# Fitting a nanobody to a helix-turn-helix regulator

How does a binder cover greasy side chains when charges and exposed backbone lie right beside them? This site on a helix-turn-helix transcriptional regulator from Bacillales mixes aromatic and aliphatic residues with acidic groups and polar loops. Burying the former is generally favorable, while the latter need new partners to replace the water they lose.

Target sequence: MMNEYCDAVIKNSTRHLSPVVKKAVDYIHLHLDHSLSLNEIAAILHVNSSHLSRKFKQDMNMTIIDYINQRRVEEAKLYLQRGNISITEIAFMVGFNDLNYFTRVFKKFTSFTPSQYMKSEQDI

Starting nanobody: EVQLVESGGGLVQPGGSLRLSCAASGYAVSEMKVGWYRQAPGKGREFVAAIRRDGNTLYADSVKGRFTISRDNSKNTVYLQMNSLRAEDTAVYYCAARIRSELGKSYWGQGTQVTVSS

Predicted starting complex, target first:
């Protein structure tokens, strides 16, 4: 329910995004579970990274890194709900390379650690 | 429909090497996150190694430096090269695949037996 609402709001806003930000969003969604950086995305789009950063924040009301992290957290929730996969593996599968960073990011966006979230969603 | 078939298991002496294969069909392996898992008799299934779509890898601490996961897109296959094998590596080895269009779902192979003994 909350994810569908957030998704709907994001989809509405993408209709009015500048071309460079729309291309960045599309690239991010296609490669979400890859190692991504601002510089790589800017290079792919043939634009200056500082320009992309400013336009993305302006159009999306969040930094490009926060957007990537938010989307990765949403995918991680689906794996956590299923169980049978360790938190370290889930962080890796959704594109994080550092478990401690994943834990901080997950808590930032959900108010729970991944471990707390998994326990609250598990059927036994 | 995604299907995975493991092969390459067998009997090997301690210190020996073995290469497992996970042949995928129904979906391009380059678009999968693929992991190797193992299960010894009477124990739970344990993570061994994984490769994700961008080629980055993750290893369990118990196998780092001895095992290497790799992918051959032309053969639609993921490999696990196992070197310096030990008795405690004896298990049935499974591959599992996950795809982004079906988040939270895993496809499993039927497993291949690896036995390390004198």
């Amino acid at each position: 329910m909350m994810n569908e609402y957030c998704d709907a709001v994001i989809k509405n806003s993408t209709r009015h995004l500048s071309p460079v930000v729309k291309k960045a969003v599309d690239y991010i969604h296609l490669h979400l579970d890859h190692s991504l950086s601002l510089n790589e995305i800017a290079a792919i789009l043939h634009v200056n990274s500082s320009h992309l950063s400013r336009k993305f924040k302006q159009d999306m009301n969040m930094t490009i890194i926060d957007y990537i992290n938010q989307r990765r957290v949403e995918e991680a929730k689906l794996y956590l709900q299923r169980g049978n996969i360790s938190i370290t593996e889930i962080a890796f599968m959704v594109g994080f390379n550092d478990l401690n960073y994943f834990t901080r990011v997950f808590k930032k966006f959900t108010s729970f650690t991944p471990s707390q979230y998994m326990k609250s969603e598990q059927d036994i | 429909e995604v299907q995975l078939v493991e092969s390459g298991g067998g009997l090997v002496q301690p210190g020996g090497s073995l290469r497992l294969s996970c042949a995928a069909s129904g979906y391009a392996v380059s678009e999968m996150k693929v992991g190797w898992y193992r299960q010894a008799p009477g124990k739970g299934r344990e993570f061994v190694a994984a490769i994700r779509r961008d080629g980055n890898t993750l290893y369990a601490d118990s196998v780092k430096g001895r095992f290497t996961i790799s992918r051959d897109n032309s053969k639609n296959t993921v490999y696990l090269q196992m070197n310096s094998l030990r008795a405690e590596d004896t298990a049935v080895y499974y591959c599992a695949a996950r795809i982004r269009s079906e988040l939270g779902k895993s496809y499993w192979g039927q497993g291949t037996q690896v036995t390390v003994s004198s």

All structures and binding outcomes here come from a prediction model, with nothing measured in an assay. Residues are numbered sequentially along each chain, not by an antibody scheme. Every mutation is in the nanobody, whose binding loops are CDR1, CDR2 and CDR3. Each variant is compared with the working design, the best so far.

## 1. What does K33V do in CDR1?

Prediction: K33V is beneficial. The lysine forms a salt bridge with target D33 and rests against target M93; valine keeps only the M93 contact. Binder N56 also loses touch with target F92. A small hydrophobic residue may cost less to bury here than a flexible, charged one. K33V enters the working design.

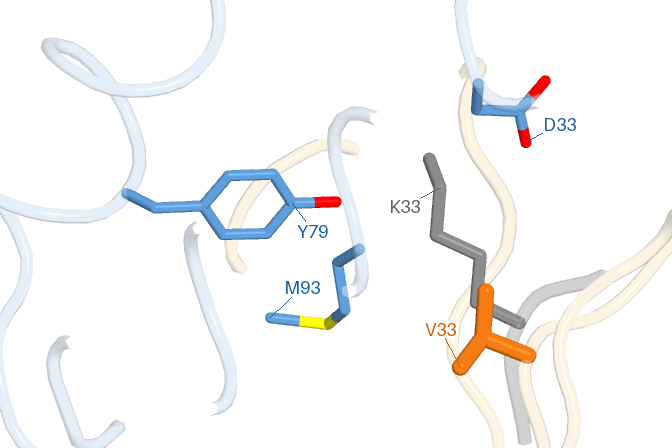
K33V beside target D33, Y79 and M93, with the old side chain gray, the new one orange and target residues blue. Each close-up shows one of several predicted models, with close polar atoms joined by dashes; a bond that most other predictions lack is treated as absent in the text.

## 2. How does R53F fare in CDR2?

Prediction: R53F is strongly deleterious. Arginine hydrogen-bonds to the target's L30 backbone, pairs with its D33 and lies against its H34. Phenylalanine retains only the H34 packing, and binder R52 loses its bond to target S35. A nonpolar ring apparently cannot replace those polar links.

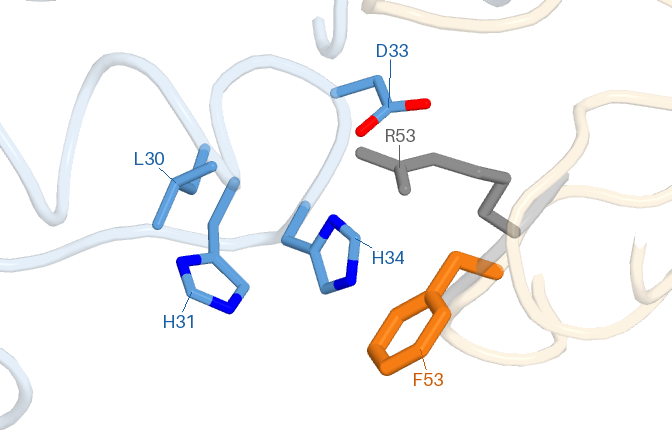
R53F with target L30, D33 and H34.

## 3. What follows from L58D in CDR2?

Prediction: The effect is strongly deleterious. Leucine covers target T88 and F92, whereas the aspartate variant cannot be placed reliably on the target. Putting a carboxylate against an aromatic ring, near the acidic target E89, is a plausible cause.

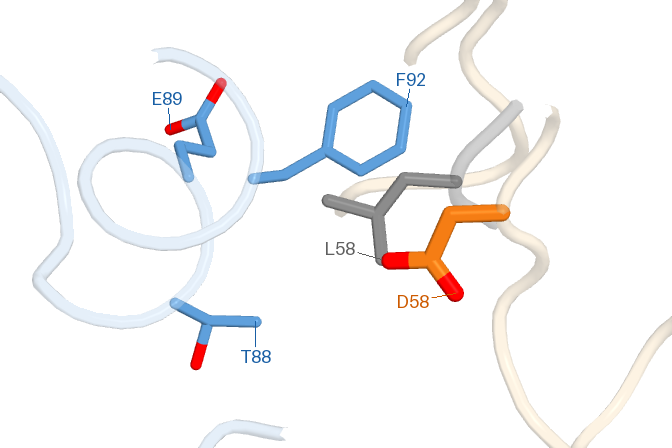
L58D with target T88, E89 and F92.

## 4. Does R100K matter in CDR3?

Prediction: R100K is deleterious. Lysine preserves the salt bridge to target E75 but gives up arginine's hydrogen bond to the target's H29 backbone and its packing against target D33. Binder R53 gains packing on that aspartate. Charge alone seems not to reproduce what arginine's broad, flat tip supplies.

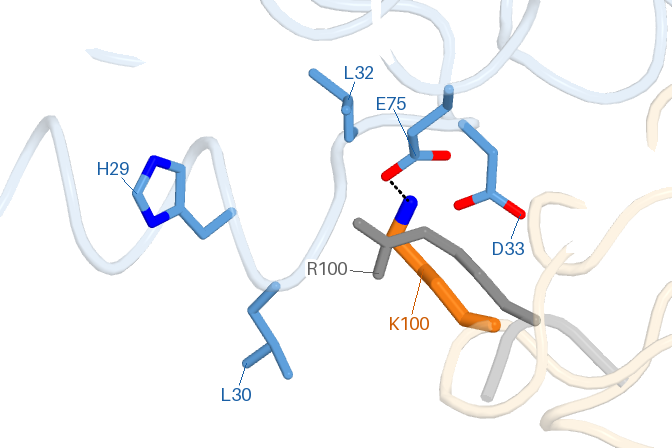
R100K with target H29, D33 and E75.

## 5. What happens with T57E in CDR2?

Prediction: T57E is neutral. Threonine and glutamate each only graze target F92, so the added charge probably has little to act on. The working design keeps T57.

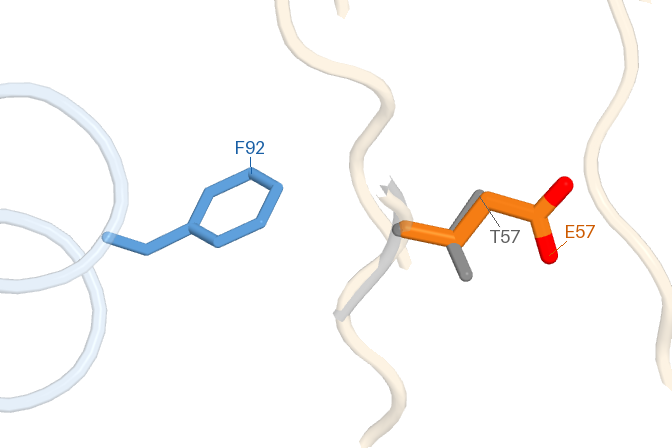
T57E with target F92.

## 6. How does G104L affect CDR3?

Prediction: This mutation is beneficial. Glycine hardly reaches target Y79 and R82, while leucine settles against them and target L78. Next door, binder L103 gives up target L78 and gains a backbone hydrogen bond to target Y79.

Binder R100 loses its contacts with target H29 and D33, as in variant 4, but here the added hydrophobic packing appears to outweigh the loss. G104L is carried forward.

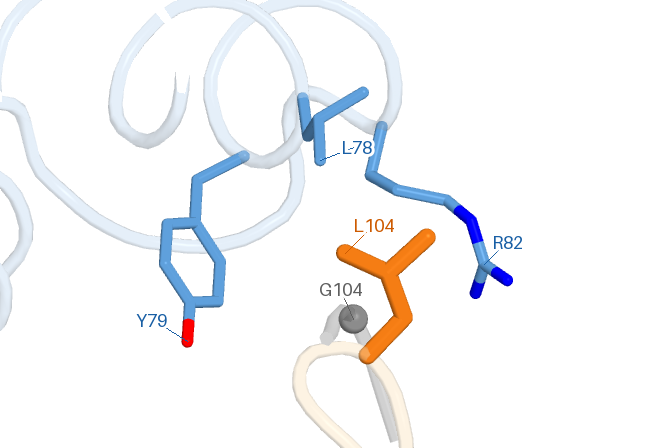
G104L with target L78, Y79 and R82.

## 7. What do I51F and R53K do together in CDR2?

Prediction: The pair is strongly deleterious. Binder position 51 skims target F92 before and after. K53 keeps the salt bridge to target D33 but lacks the bond to the target's L30 backbone, and binder R52 lets go of target S35. Binder R100 gains contacts with target H29, L32 and D33, to no avail. The lost hydrogen bonds may be responsible, or phenylalanine may crowd the loop.

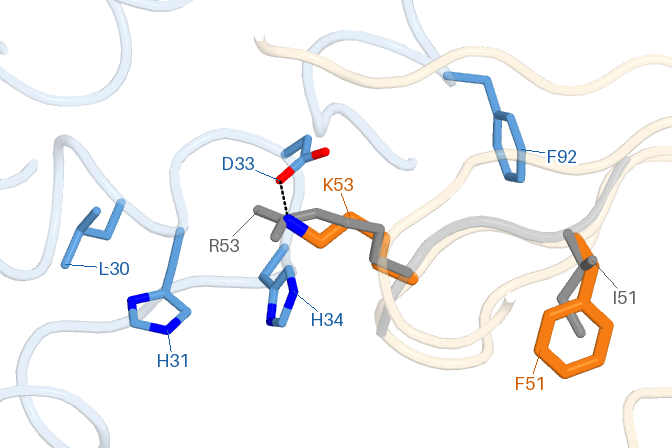
R53K and I51F with target L30, D33, H34 and F92.

## 8. What about R52Y with N56V in CDR2?

Prediction: Together they are strongly deleterious. Binder R52 hydrogen-bonds to the target backbone at D33, F92 and F96, and to target S35 and N97. Binder N56 also bonds to S35. The variant has no dependable docked structure. Disruption of this polar network is the likely cause, though the blame cannot be divided.

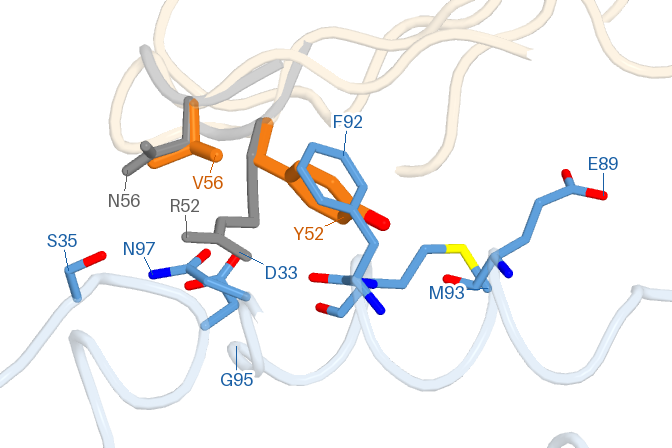
R52Y and N56V laid onto the earlier design's pose, with target D33, S35, F92 and N97.

## 9. How do V33Y in CDR1 and R98K in CDR3 fare?

Prediction: The combination is beneficial. Valine by now only brushes target D33 and M93. Tyrosine lies against target E89, F92 and M93 and hydrogen-bonds to E89, while K98 keeps arginine's contact with target M93 and adds target Y79. Binder N56 gains contact with target F92 as binder A50 loses it, and binder R100 returns to target D33.

A ring tipped with a hydroxyl seems well suited to this greasy patch with an acidic edge, but neither mutation is tested alone. Both join the working design.

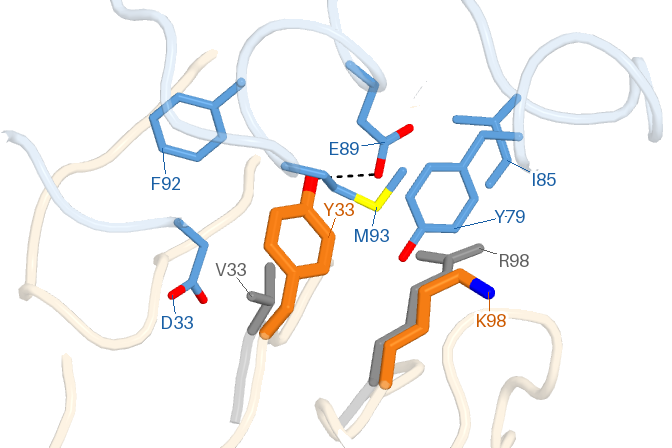
V33Y and R98K with target Y79, E89, F92 and M93.

## 10. What comes of D54W plus L58P in CDR2?

Prediction: This variant is strongly deleterious. Binder D54 normally touches target H34 and bonds to the target's S35 backbone, while binder L58 covers target T88 and F92. No reliable arrangement emerges after the change. Tryptophan's bulk, proline's constraint on the backbone, or both could be at fault.

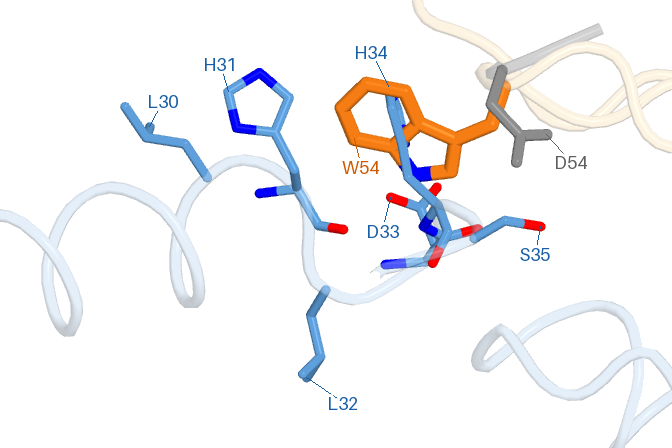
D54W laid onto the earlier design's pose, with target D33, H34 and S35.

## 11. Does L103I make a difference in CDR3?

Prediction: The swap is neutral. Isoleucine keeps leucine's packing against target E75 and its backbone hydrogen bond to target Y79. It adds packing against Y79 without apparent benefit, so L103 stays.

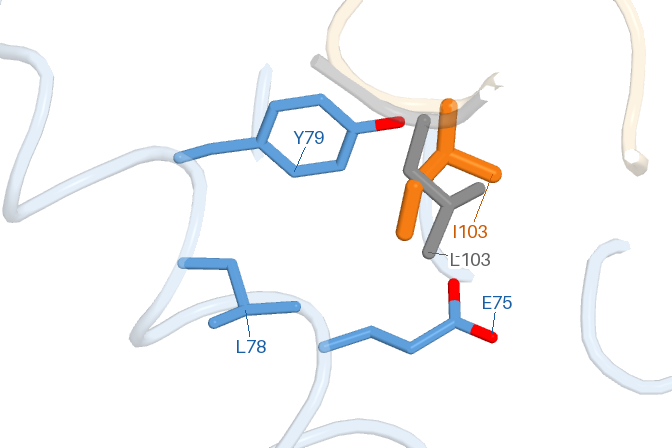
L103I with target E75, L78 and Y79.

## 12. What does R53N do in CDR2?

Prediction: R53N is deleterious. Asparagine hydrogen-bonds to target D33 and H34, but the salt bridge and the bond to the target's L30 backbone disappear. Binder R100 trades packing on target D33 for a bond to the target's H29 backbone. The shorter, uncharged side chain seems only a partial substitute for arginine.

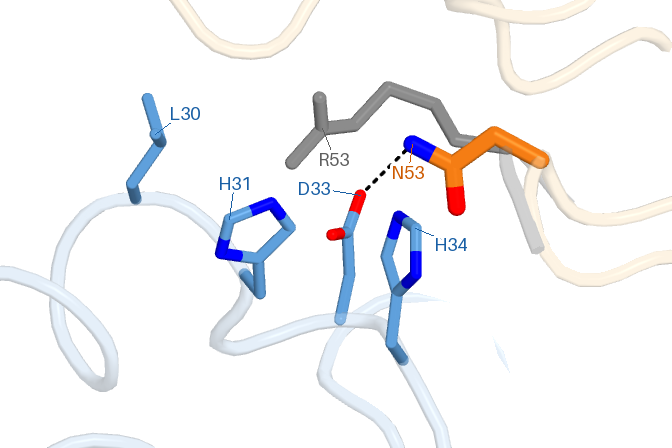
R53N with target L30, D33 and H34.

## 13. How does S106D fare in CDR3?

Prediction: Its effect is neutral. Neither serine nor aspartate makes lasting contact with the target, which probably explains the indifference. The mutation is not kept.

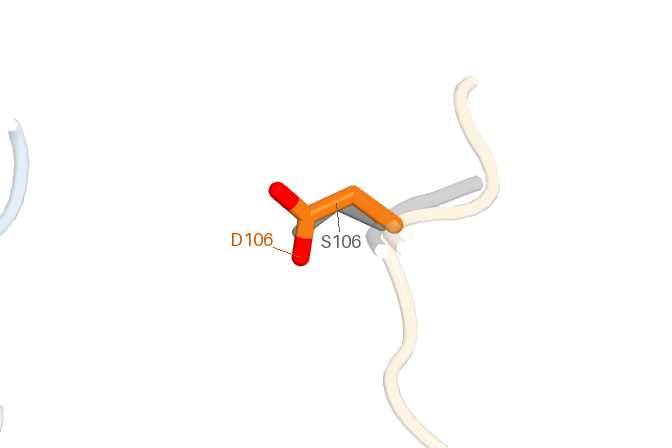
S106D, with no target residue near enough to draw.

## 14. What happens with R52P in CDR2?

Prediction: R52P is strongly deleterious. Proline cannot donate any of arginine's hydrogen bonds to the target, or match its reach across target F92 and G95. The modelled complex becomes uncertain. This single change suggests that R52 is an anchor, although proline may also distort the loop.

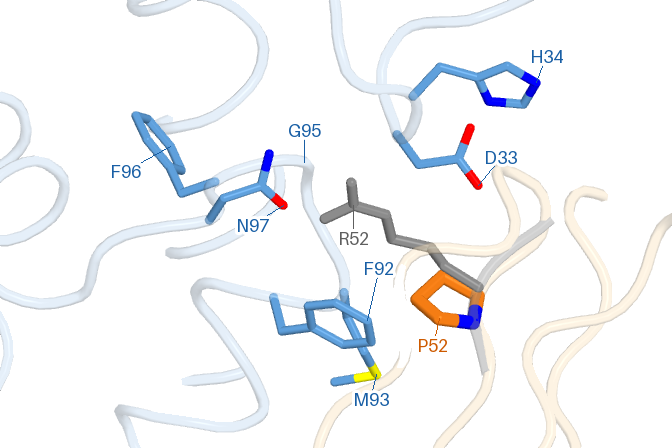
R52P laid onto the earlier design's pose, with target D33, F92, G95, F96 and N97.

## 15. What do R53E and L58I do together in CDR2?

Prediction: They are strongly deleterious. E53 hydrogen-bonds to target H34, but loses the link to target L30 and brings a negative charge close to target D33. I58 holds on to target F92 and loses target T88. Charge repulsion is a likely contributor, though its share is not isolated.

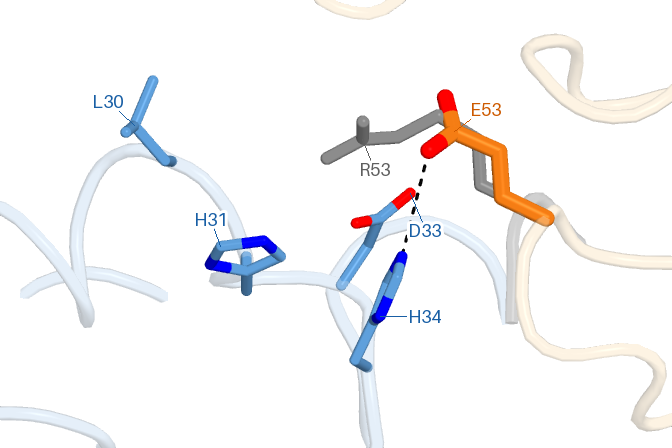
R53E with target L30, D33 and H34.

## 16. Does T57N matter in CDR2?

Prediction: T57N is neutral. Like threonine and the earlier glutamate, asparagine sits at the very edge of target F92. The position appears peripheral, and T57 remains.

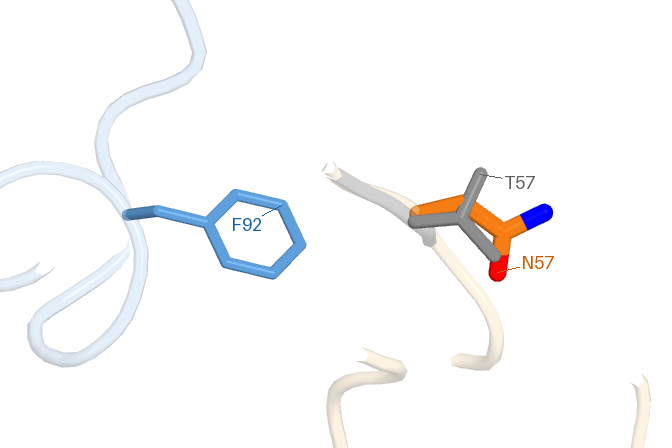
T57N with target F92.

## 17. What follows from L58M in CDR2?

Prediction: The change is neutral. Methionine covers target T88 and F92 as leucine does and also reaches target E89, while binder A50 regains contact with F92. Set beside L58D, this suggests that hydrophobic coverage matters more than the exact residue. The working design retains L58.

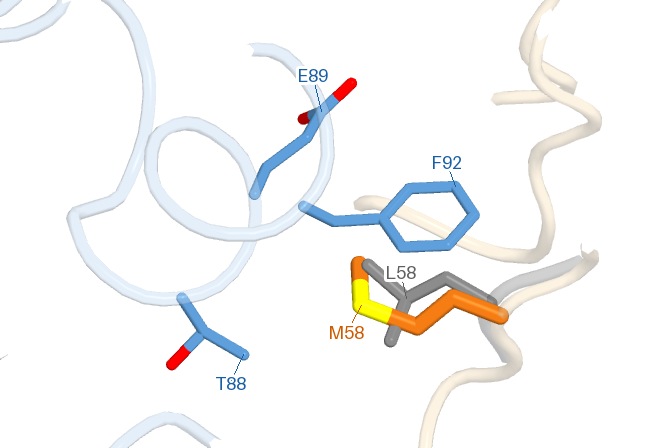
L58M with target T88, E89 and F92.

## 18. How does D54T fare in CDR2?

Prediction: D54T is strongly deleterious. Threonine still touches target H34 but loses aspartate's hydrogen bond to the target's S35 backbone. Target D33 also loses its backbone bond from binder R52 and its packing with binder R100. Aspartate may therefore help organize the surrounding network.

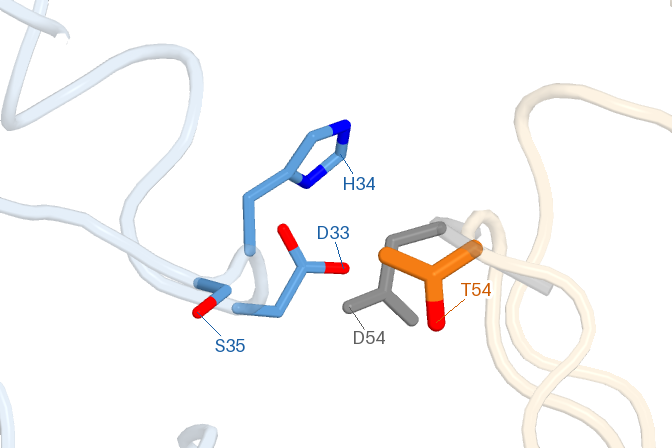
D54T with target D33, H34 and S35.

## What this target wants from a binder

The best design is variant 9, which differs from the start by K33Y, R98K and G104L. It is predicted to be a far better binder than the starting nanobody, and its interface is modelled with confidence.

Final sequence: EVQLVESGGGLVQPGGSLRLSCAASGYAVSEMYVGWYRQAPGKGREFVAAIRRDGNTLYADSVKGRFTISRDNSKNTVYLQMNSLRAEDTAVYYCAAKIRSELLKSYWGQGTQVTVSS

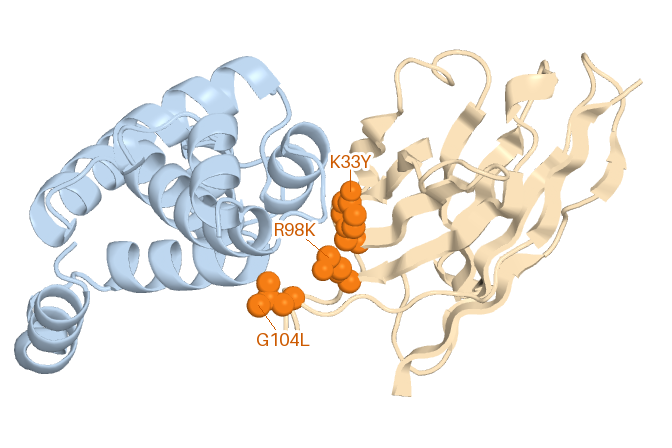
The final complex, with the target pale blue, the binder pale orange and side chains that differ from the start as orange spheres.

The predictions favor a precise polar core in CDR2. Binder R52 supplies a spread of hydrogen bonds, R53 links the target's L30 backbone and D33, and D54 accepts a bond from the target's S35 backbone. In CDR3, arginine is preferred to lysine at position 100, facing target E75.

Around that core, they favor hydrophobic coverage: leucine or methionine at binder position 58 over target T88 and F92, and leucine at 104 against target L78 and R82. Binder Y33 and K98, favored as a pair, meet at target M93. Y33 also joins the unchanged framework residues Y37 and F47 around target E89.

Binder positions 57, 103 and 106 tolerate the substitutions tried, with no predicted gain. The changes to avoid are replacing R52, R53 or D54, and placing negative charge at position 58 or beside target D33.